Researcher: The starting design is a nanobody of 116 residues, and its target is a DNA transformation protein from Parasphingorhabdus, possibly just one domain of it.

Target: MPVSAEYKEFLQELFEPLGRIKTKSMFGVDGVFMKLPDGDLMFGLIADETLYLKVDDTTRADFEAEDKRPFVYESKNGKQDVASYYELPEALYDEPDVFSDWARKAFDVALRAKKPKKKRKNKS

Starting nanobody: EVQLVESGGGLVQAGGSLRLFCAASGFTVSSSFMAWLRQAPGKRREWVALIYADGATFYADSVKDRFTISRDNAKNTVSLQMNSLKPEDTAIYFCARIDGVTEPLWGQGTQVTVSS

Predicted structure:
Amino acid sequence: MPVSAEYKEFLQELFEPLGRIKTKSMFGVDGVFMKLPDGDLMFGLIADETLYLKVDDTTRADFEAEDKRPFVYESKNGKQDVASYYELPEALYDEPDVFSDWARKAFDVALRAKKPKKKRKNKS
Amino acid sequence: EVQLVESGGGLVQAGGSLRLFCAASGFTVSSSFMAWLRQAPGKRREWVALIYADGATFYADSVKDRFTISRDNAKNTVSLQMNSLKPEDTAIYFCARIDGVTEPLWGQGTQVTVSS
């Protein structure tokens, strides 16, 4: 289902301490991005008005301590776990300072995971 | 018009220090998500340091504890203090504004060369 404009606006307010976010529709979800000089960086996703944040081994335990699980994607091969995105604990929607800490860590995780792109010769 | 201009680069011996500056015009840096990036010869551009809109900072592992990003709201500048410089820090350094809504803005860059 499309993410409501109201939810997107709410998330923009919640993300304000980091900066303004961009959302883009993808395969039945919306990705949460920042634009970098060398391309957009996804660090979150939204499904069914639920925010998921990028995780790695440095942050996963925080989510698991709140009994949160990876985002599950339905594919032709059955359900697929997206192990790098975990559901935001519901309490954090009401705790802006704690939300900001988790959101910054998610962006930092995404930035560290960004693979170097090979330099391509562009026109002129 | 909206513009970023980097300065402060130069030649320095390993172990030395430099301070880079990024002057912004057409917008204010005081609550902007800003970054420094660098590109070494023959290498892809890599991020170096971030300063979030609220002032929190983050650094690439390779520069952590040696570099410091900061904003000077009165001068509308972002700076990068670089200490304990290594030859591996040799690169063109770029200042950037990060934003989800508008296209990213970056400057022409300033060359830093660290000799052994």

How does it sit?

Modeller: Nothing here has been made or tested, so the structures and outcomes are all computed. Numbering is sequential along each chain, with no antibody scheme.

Phe33 in CDR1 lies against target Met34 and Phe107. CDR2 covers the target helix bearing Arg104, Phe107, Asp108 and Leu111, and makes backbone hydrogen bonds with target Pro17 and Leu18. CDR3 runs between target Arg20 and Lys35, which form salt bridges with binder Asp99 and Glu103 respectively. The framework reaches target Pro37, Leu111 and the stretch from Pro116 to Lys118.

Researcher: What happens with Asp99 to Glu and Thr102 to Ser in CDR3?

Modeller: The pair is predicted to be harmless but no improvement, so the start remains the best design so far. Glu99 keeps the negative charge and the salt bridge to target Arg20, while its backbone bond moves from target Lys35 to Arg20. Position 102 is peripheral either way.

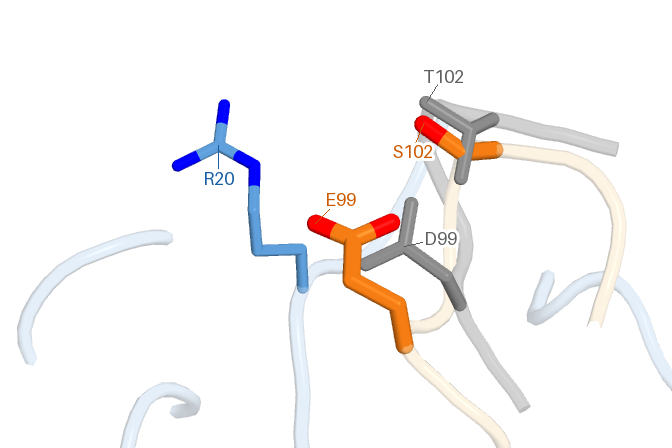
Asp99 to Glu and Thr102 to Ser beside target Arg20, with old side chains gray, new ones orange and target residues blue. These views use one predicted model apiece and draw its polar contacts as dashes; the discussion ignores those that don't recur across predictions.

Researcher: And Tyr52 to Arg with Glu103 to Phe?

Modeller: They are predicted to diminish binding sharply, leaving no reliable pose. Tyr52 in CDR2 had rested against target Leu18, Arg104 and Phe107 and hydrogen-bonded to Asp108 and the Arg104 backbone. Arginine would put positive charge beside target Arg104, and Phe103 cannot form the salt bridge to target Lys35. Either could be responsible.

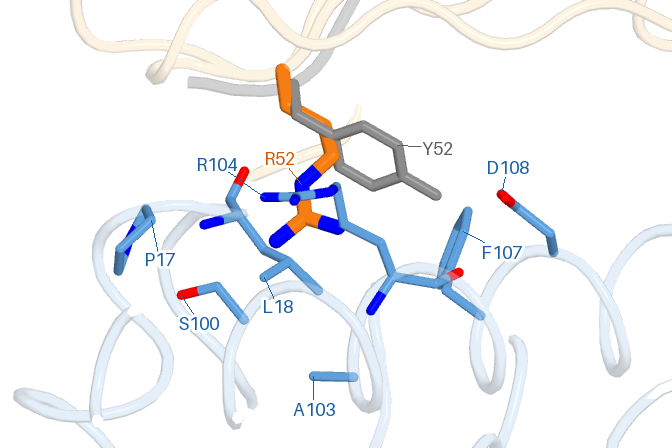
Tyr52 to Arg, laid onto the starting pose near target Leu18, Arg104, Phe107 and Asp108.

Researcher: What about Leu50 to Gly and Tyr52 to His, both in CDR2?

Modeller: That variant is far inferior by the score. Glycine gives up leucine's contact with target Phe107 and Leu111, and histidine only grazes target Leu18. The backbone bonds from binder Ala53 and Asp54 also go. Shrinking both side chains probably leaves this hydrophobic patch poorly covered.

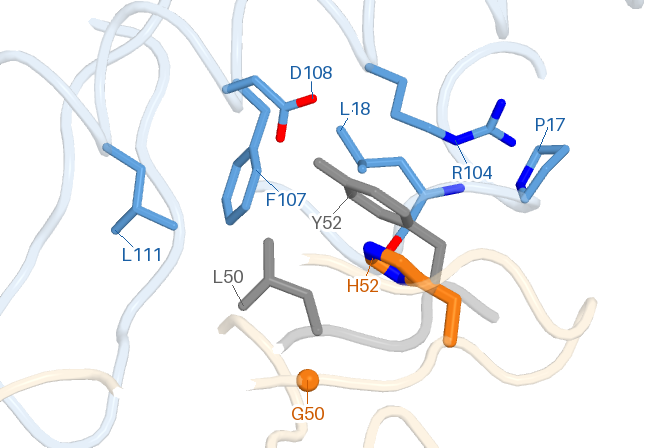
Leu50 to Gly and Tyr52 to His near target Leu18, Phe107 and Leu111.

Researcher: How does Val101 to Asn fare in CDR3?

Modeller: It is expected to reduce affinity greatly. Valine lay against target Arg20, whereas asparagine hardly reaches it. The pose shifts, and binder Asp99 loses its salt bridge to Arg20 and its backbone bond to target Lys35. A nonpolar side chain here may help hold the loop in place.

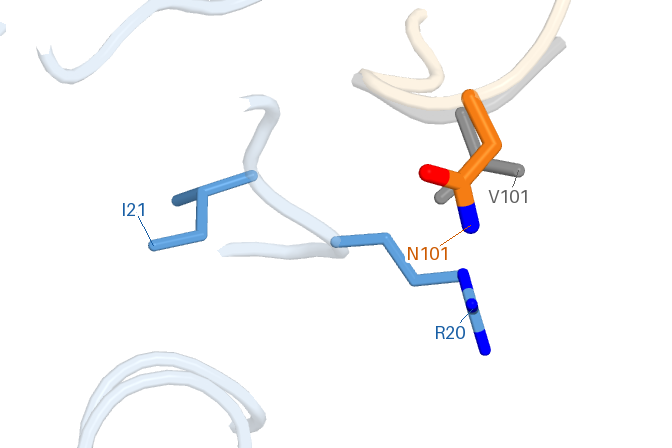
Val101 to Asn beside target Arg20 and Ile21.

Researcher: And Val101 to Pro together with Pro104 to Asn?

Modeller: The combination is predicted to be very harmful, with no dependable placement on the target. Binder Pro104 had nestled against target Lys35, Leu36 and Pro37, and Val101 against Arg20. Removing one proline and adding another could reshape CDR3, though their effects cannot be separated.

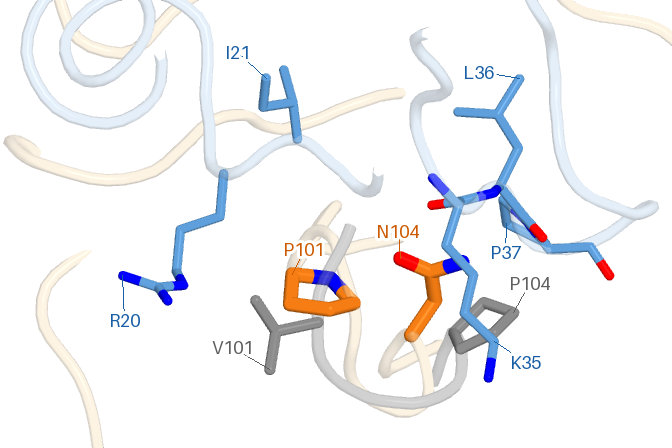
Val101 to Pro and Pro104 to Asn near target Arg20, Lys35, Leu36 and Pro37.

Researcher: Suppose Tyr52 to Arg is paired with Asp99 to Glu.

Modeller: The variant is far inferior by the score, and its pose is uncertain. Since Glu99 was tolerated earlier, suspicion falls on Arg52, which lacks the ring that covered target Leu18 and Phe107.

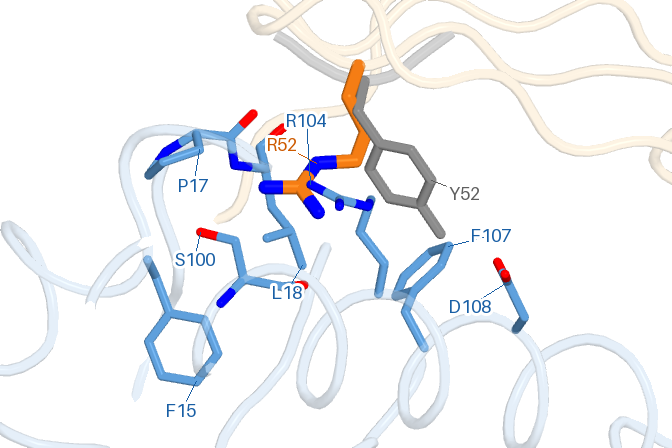
Tyr52 to Arg, overlaid on the starting pose among target Leu18, Arg104, Phe107 and Asp108.

Researcher: What does Ala53 to Pro do in CDR2?

Modeller: It is predicted to be neutral and is not kept. Proline, which has no backbone NH, trades alanine's hydrogen bonds to target Pro17 and Leu18 for packing against Leu18. Binder Asp54 loses its hold on Pro17, but CDR3 gains backbone bonds that may compensate.

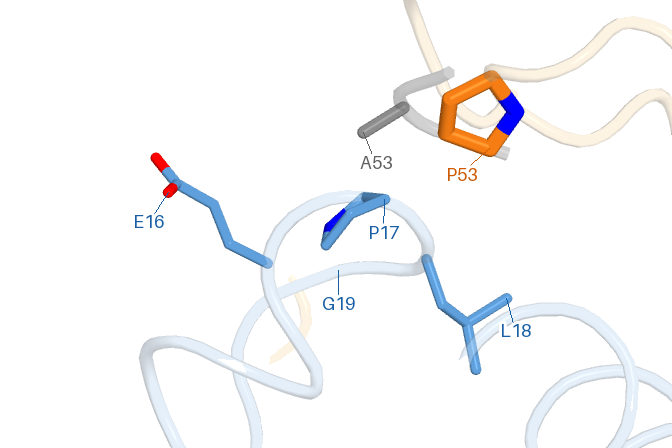
Ala53 to Pro beside target Pro17 and Leu18.

Researcher: And Asp99 to Glu with Gly100 to Glu?

Modeller: Together they are expected to reduce affinity severely, and no convincing pose emerges. Binder Gly100 had bonded backbone to backbone with target Arg20. With Glu99 tolerated before, Glu100 is the likelier problem, despite the attractive positive charges nearby.

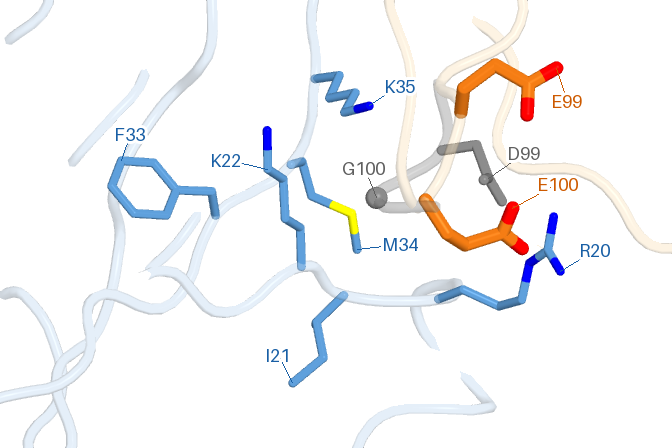
Asp99 to Glu and Gly100 to Glu, laid onto the starting pose near target Arg20, Lys22 and Lys35.

Researcher: What about Gly100 to Leu alone?

Modeller: This too is predicted to be very harmful, leaving the pose unresolved. A nonpolar side chain fails without any accompanying replacement, which suggests that the close backbone approach to target Arg20 allows little room.

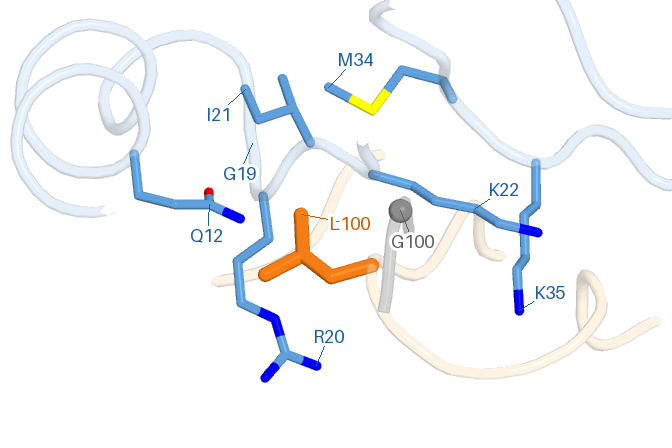
Gly100 to Leu, overlaid on the starting pose near target Arg20, Ile21, Met34 and Lys35.

Researcher: And Thr102 to Ser by itself?

Modeller: It is about level by the score, so threonine stays. Threonine only brushed target Arg20 and Lys35, while serine hydrogen-bonds to Arg20. A bond at the edge of an interface may gain little over bonding to water.

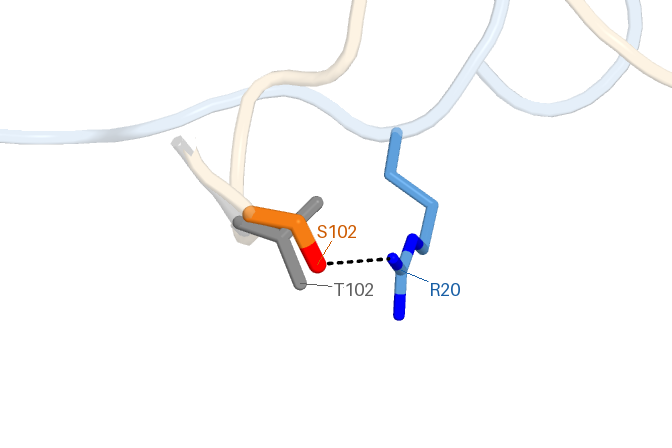
Thr102 to Ser beside target Arg20.

Researcher: How about Gly100 to Ala?

Modeller: It is predicted to diminish binding drastically, again without a trustworthy pose. Even a methyl group seems too much next to the backbone bond with target Arg20. Alternatively, the loop may need backbone angles that only glycine adopts easily.

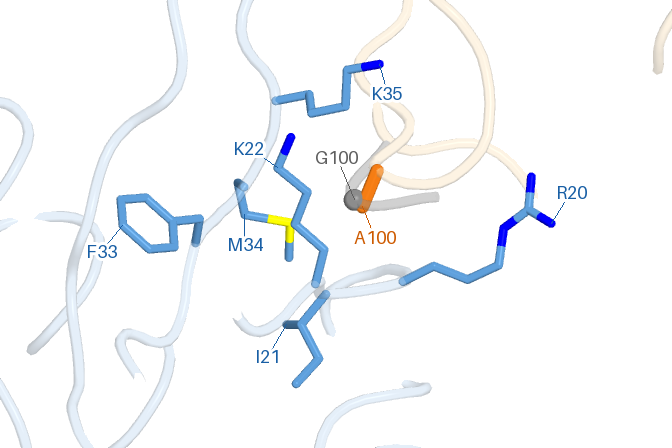
Gly100 to Ala near target Arg20, Ile21, Met34 and Lys35.

Researcher: What comes of Phe33 to Thr in CDR1 with Asp99 to Leu?

Modeller: The variant is inferior by the score, though less dramatically. Threonine bonds to the backbone of target Leu18 but abandons the ring's contacts with target Met34 and Phe107. Leu99 loses the salt bridge to target Arg20. Both losses plausibly contribute.

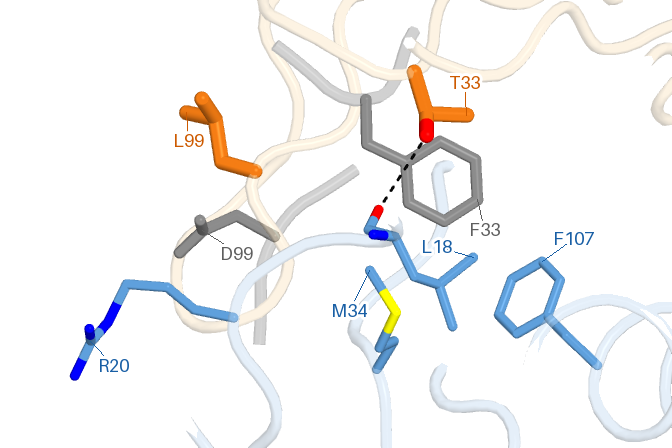
Phe33 to Thr and Asp99 to Leu near target Leu18, Arg20, Met34 and Phe107.

Researcher: And Phe33 to Arg?

Modeller: That is expected to reduce affinity steeply, and the nanobody finds no well-defined position. Target Met34 and Phe107 offer a greasy surface that suits an aromatic ring, and burying a charge there is probably costly.

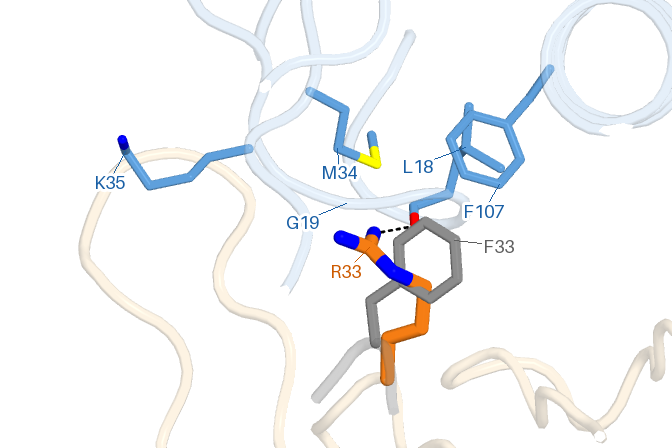
Phe33 to Arg near target Leu18, Met34 and Phe107.

Researcher: What about Tyr52 to Thr with Gly100 to Phe?

Modeller: The pair is predicted to be highly harmful, yielding no credible pose. Threonine is probably too short to span target Leu18, Arg104 and Phe107 as tyrosine did. Phenylalanine adds bulk by target Arg20, where even alanine was not tolerated.

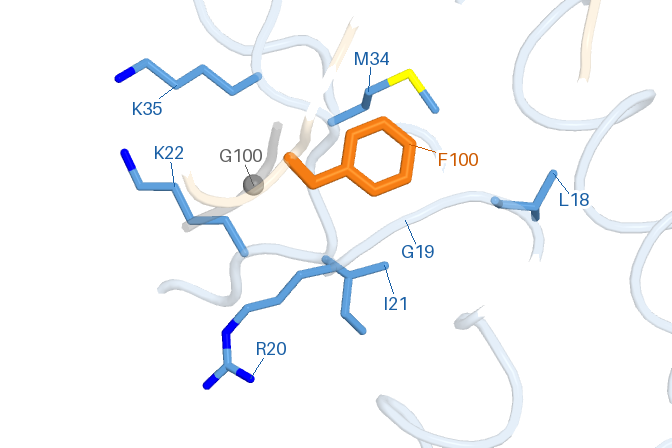
Gly100 to Phe near target Arg20, Lys22, Met34 and Lys35.

Researcher: And Ala53 to Ile with Phe58 to Ser, both in CDR2?

Modeller: This pair is predicted to boost binding and becomes the best design so far. Ile53 keeps the backbone bonds to target Pro17 and Leu18 and adds packing against Leu18 and Gly19. Ser58 hydrogen-bonds to target Asp108, where phenylalanine had only leaned on it, and a hydroxyl is a natural partner for a carboxylate. Neither replacement can take the credit alone.

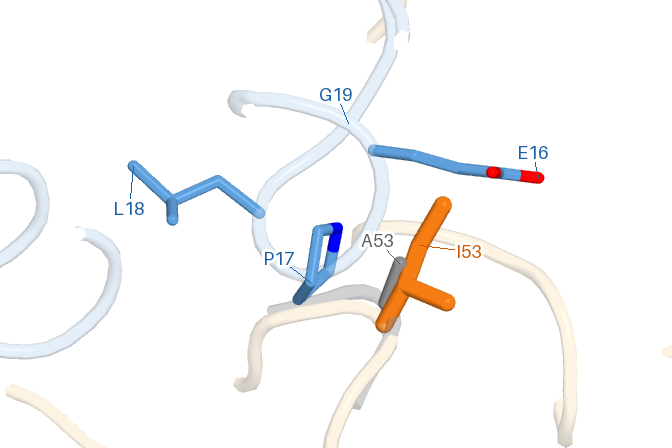
Ala53 to Ile beside target Pro17, Leu18 and Gly19.

Researcher: With Ile53 and Ser58 carried forward, what do Tyr52 to Phe and Pro104 to Tyr do?

Modeller: They are predicted to diminish binding heavily, and the pose becomes unreliable. Phe52 keeps the ring that met target Leu18, Arg104 and Phe107 but lacks the hydroxyl. Tyr104 puts a large, mobile side chain where compact proline fitted against target Lys35, Leu36 and Pro37. The pair cannot show whether the hydroxyl matters.

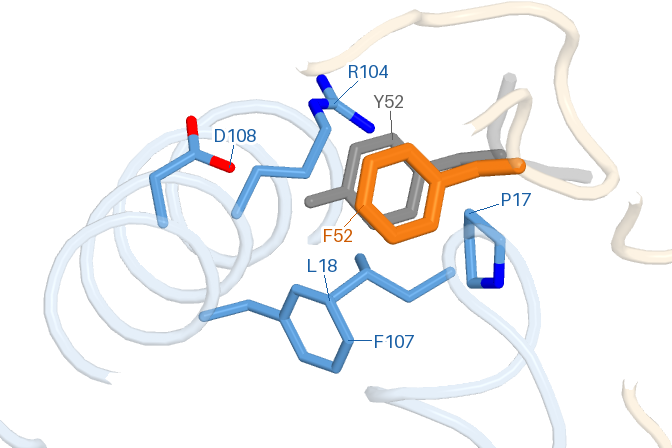
Tyr52 to Phe near target Leu18, Arg104, Phe107 and Asp108.

Researcher: How about Phe33 to Tyr and Gly100 to Asn?

Modeller: Against the best design so far, the variant is much inferior by the score. Tyr33 retains target Met34 but loses Phe107. Asn100 bonds to the backbone of target Arg20 and Ile21 and touches Lys22 and Lys35, yet binder Ile53, Ile98 and Asp99 all lose packing. Its new contacts may come at its neighbours' expense.

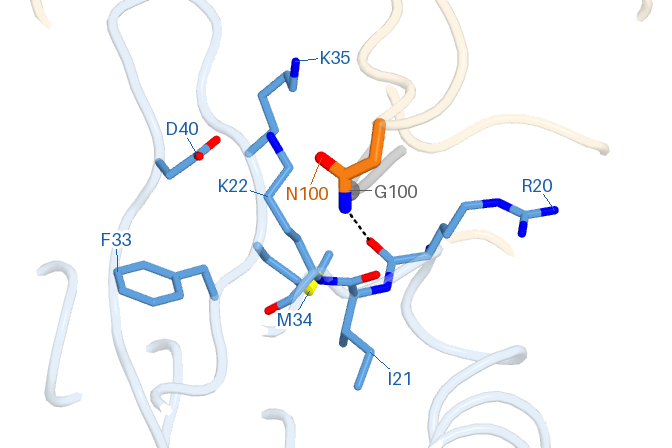
Gly100 to Asn among target Arg20, Ile21, Lys22 and Lys35.

Researcher: And Tyr52 to Gln with Glu103 to Ser?

Modeller: They are expected to reduce affinity considerably. Glutamine still touches target Leu18 and hydrogen-bonds to Arg104, but no longer covers Phe107. Ser103 forfeits the salt bridge to target Lys35. One polar bond apparently cannot make up for losing both a ring and a charge pair.

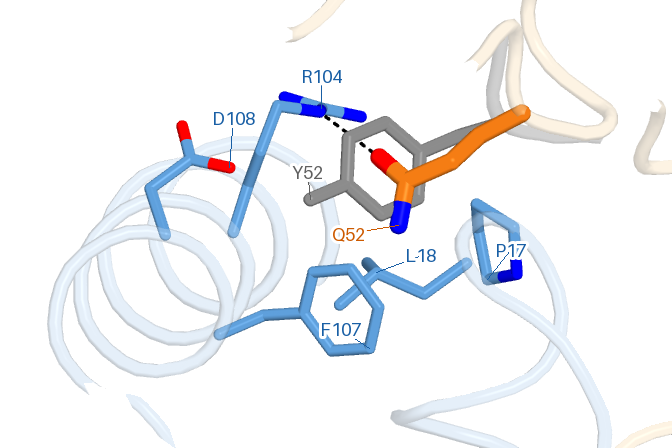
Tyr52 to Gln near target Leu18, Arg104 and Phe107.

Researcher: What does Ala96 to Ile do, at the base of CDR3?

Modeller: It is predicted to be helpful, and is kept. Both side chains barely reach target Pro37, so direct contact does not explain the gain. Elsewhere, binder Arg45 gains a salt bridge to target Asp38, and Gly100 takes over from Asp99 in bonding to the target Lys35 backbone, releasing Arg20. The larger side chain may act by adjusting how the loop sits.

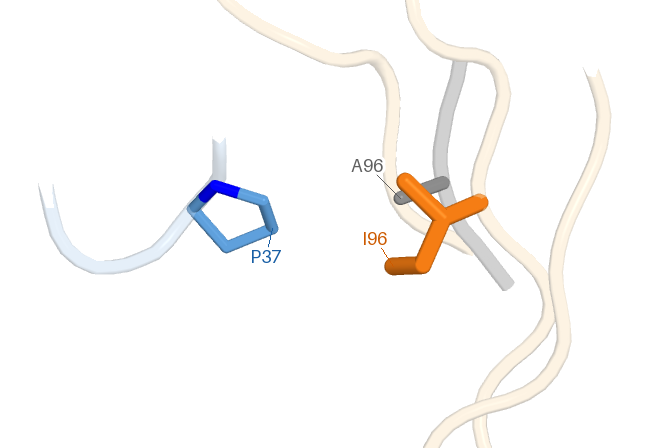
Ala96 to Ile near target Pro37.

Researcher: Which design is best overall?

Modeller: The one carrying Ala53 to Ile, Phe58 to Ser and Ala96 to Ile. It is far superior to the start by the score, and its interface is predicted with confidence.

Final nanobody: EVQLVESGGGLVQAGGSLRLFCAASGFTVSSSFMAWLRQAPGKRREWVALIYIDGATSYADSVKDRFTISRDNAKNTVSLQMNSLKPEDTAIYFCIRIDGVTEPLWGQGTQVTVSS

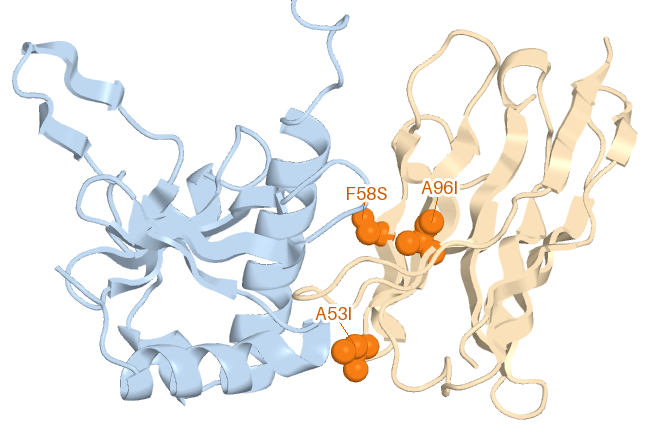
The final complex, with the target pale blue, the binder pale orange and the side chains that differ from the start as orange spheres.

Researcher: So what does this target want from a binder?

Modeller: The predictions favor hydrophobic cover over target Leu18, Met34, Phe107 and Leu111, supplied by binder Phe33, Leu50 and Tyr52. Every variant that changed those binder residues fared worse, although most carried a second replacement. In CDR2 they also favor the pairing of nonpolar Ile53 against target Leu18 with a small hydroxyl at 58 for target Asp108.

In CDR3 they favor isoleucine at 96, glycine at 100 and valine at 101, with acids at 99 and 103 facing target Arg20 and Lys35, and proline at 104 against target Leu36 and Pro37. The evidence for binder positions 103 and 104 comes only from paired replacements, while 102 accepts threonine or serine.

They argue against any side chain at binder position 100, arginine at 33 or 52, asparagine at 101, and giving up close packing for an extra hydrogen bond.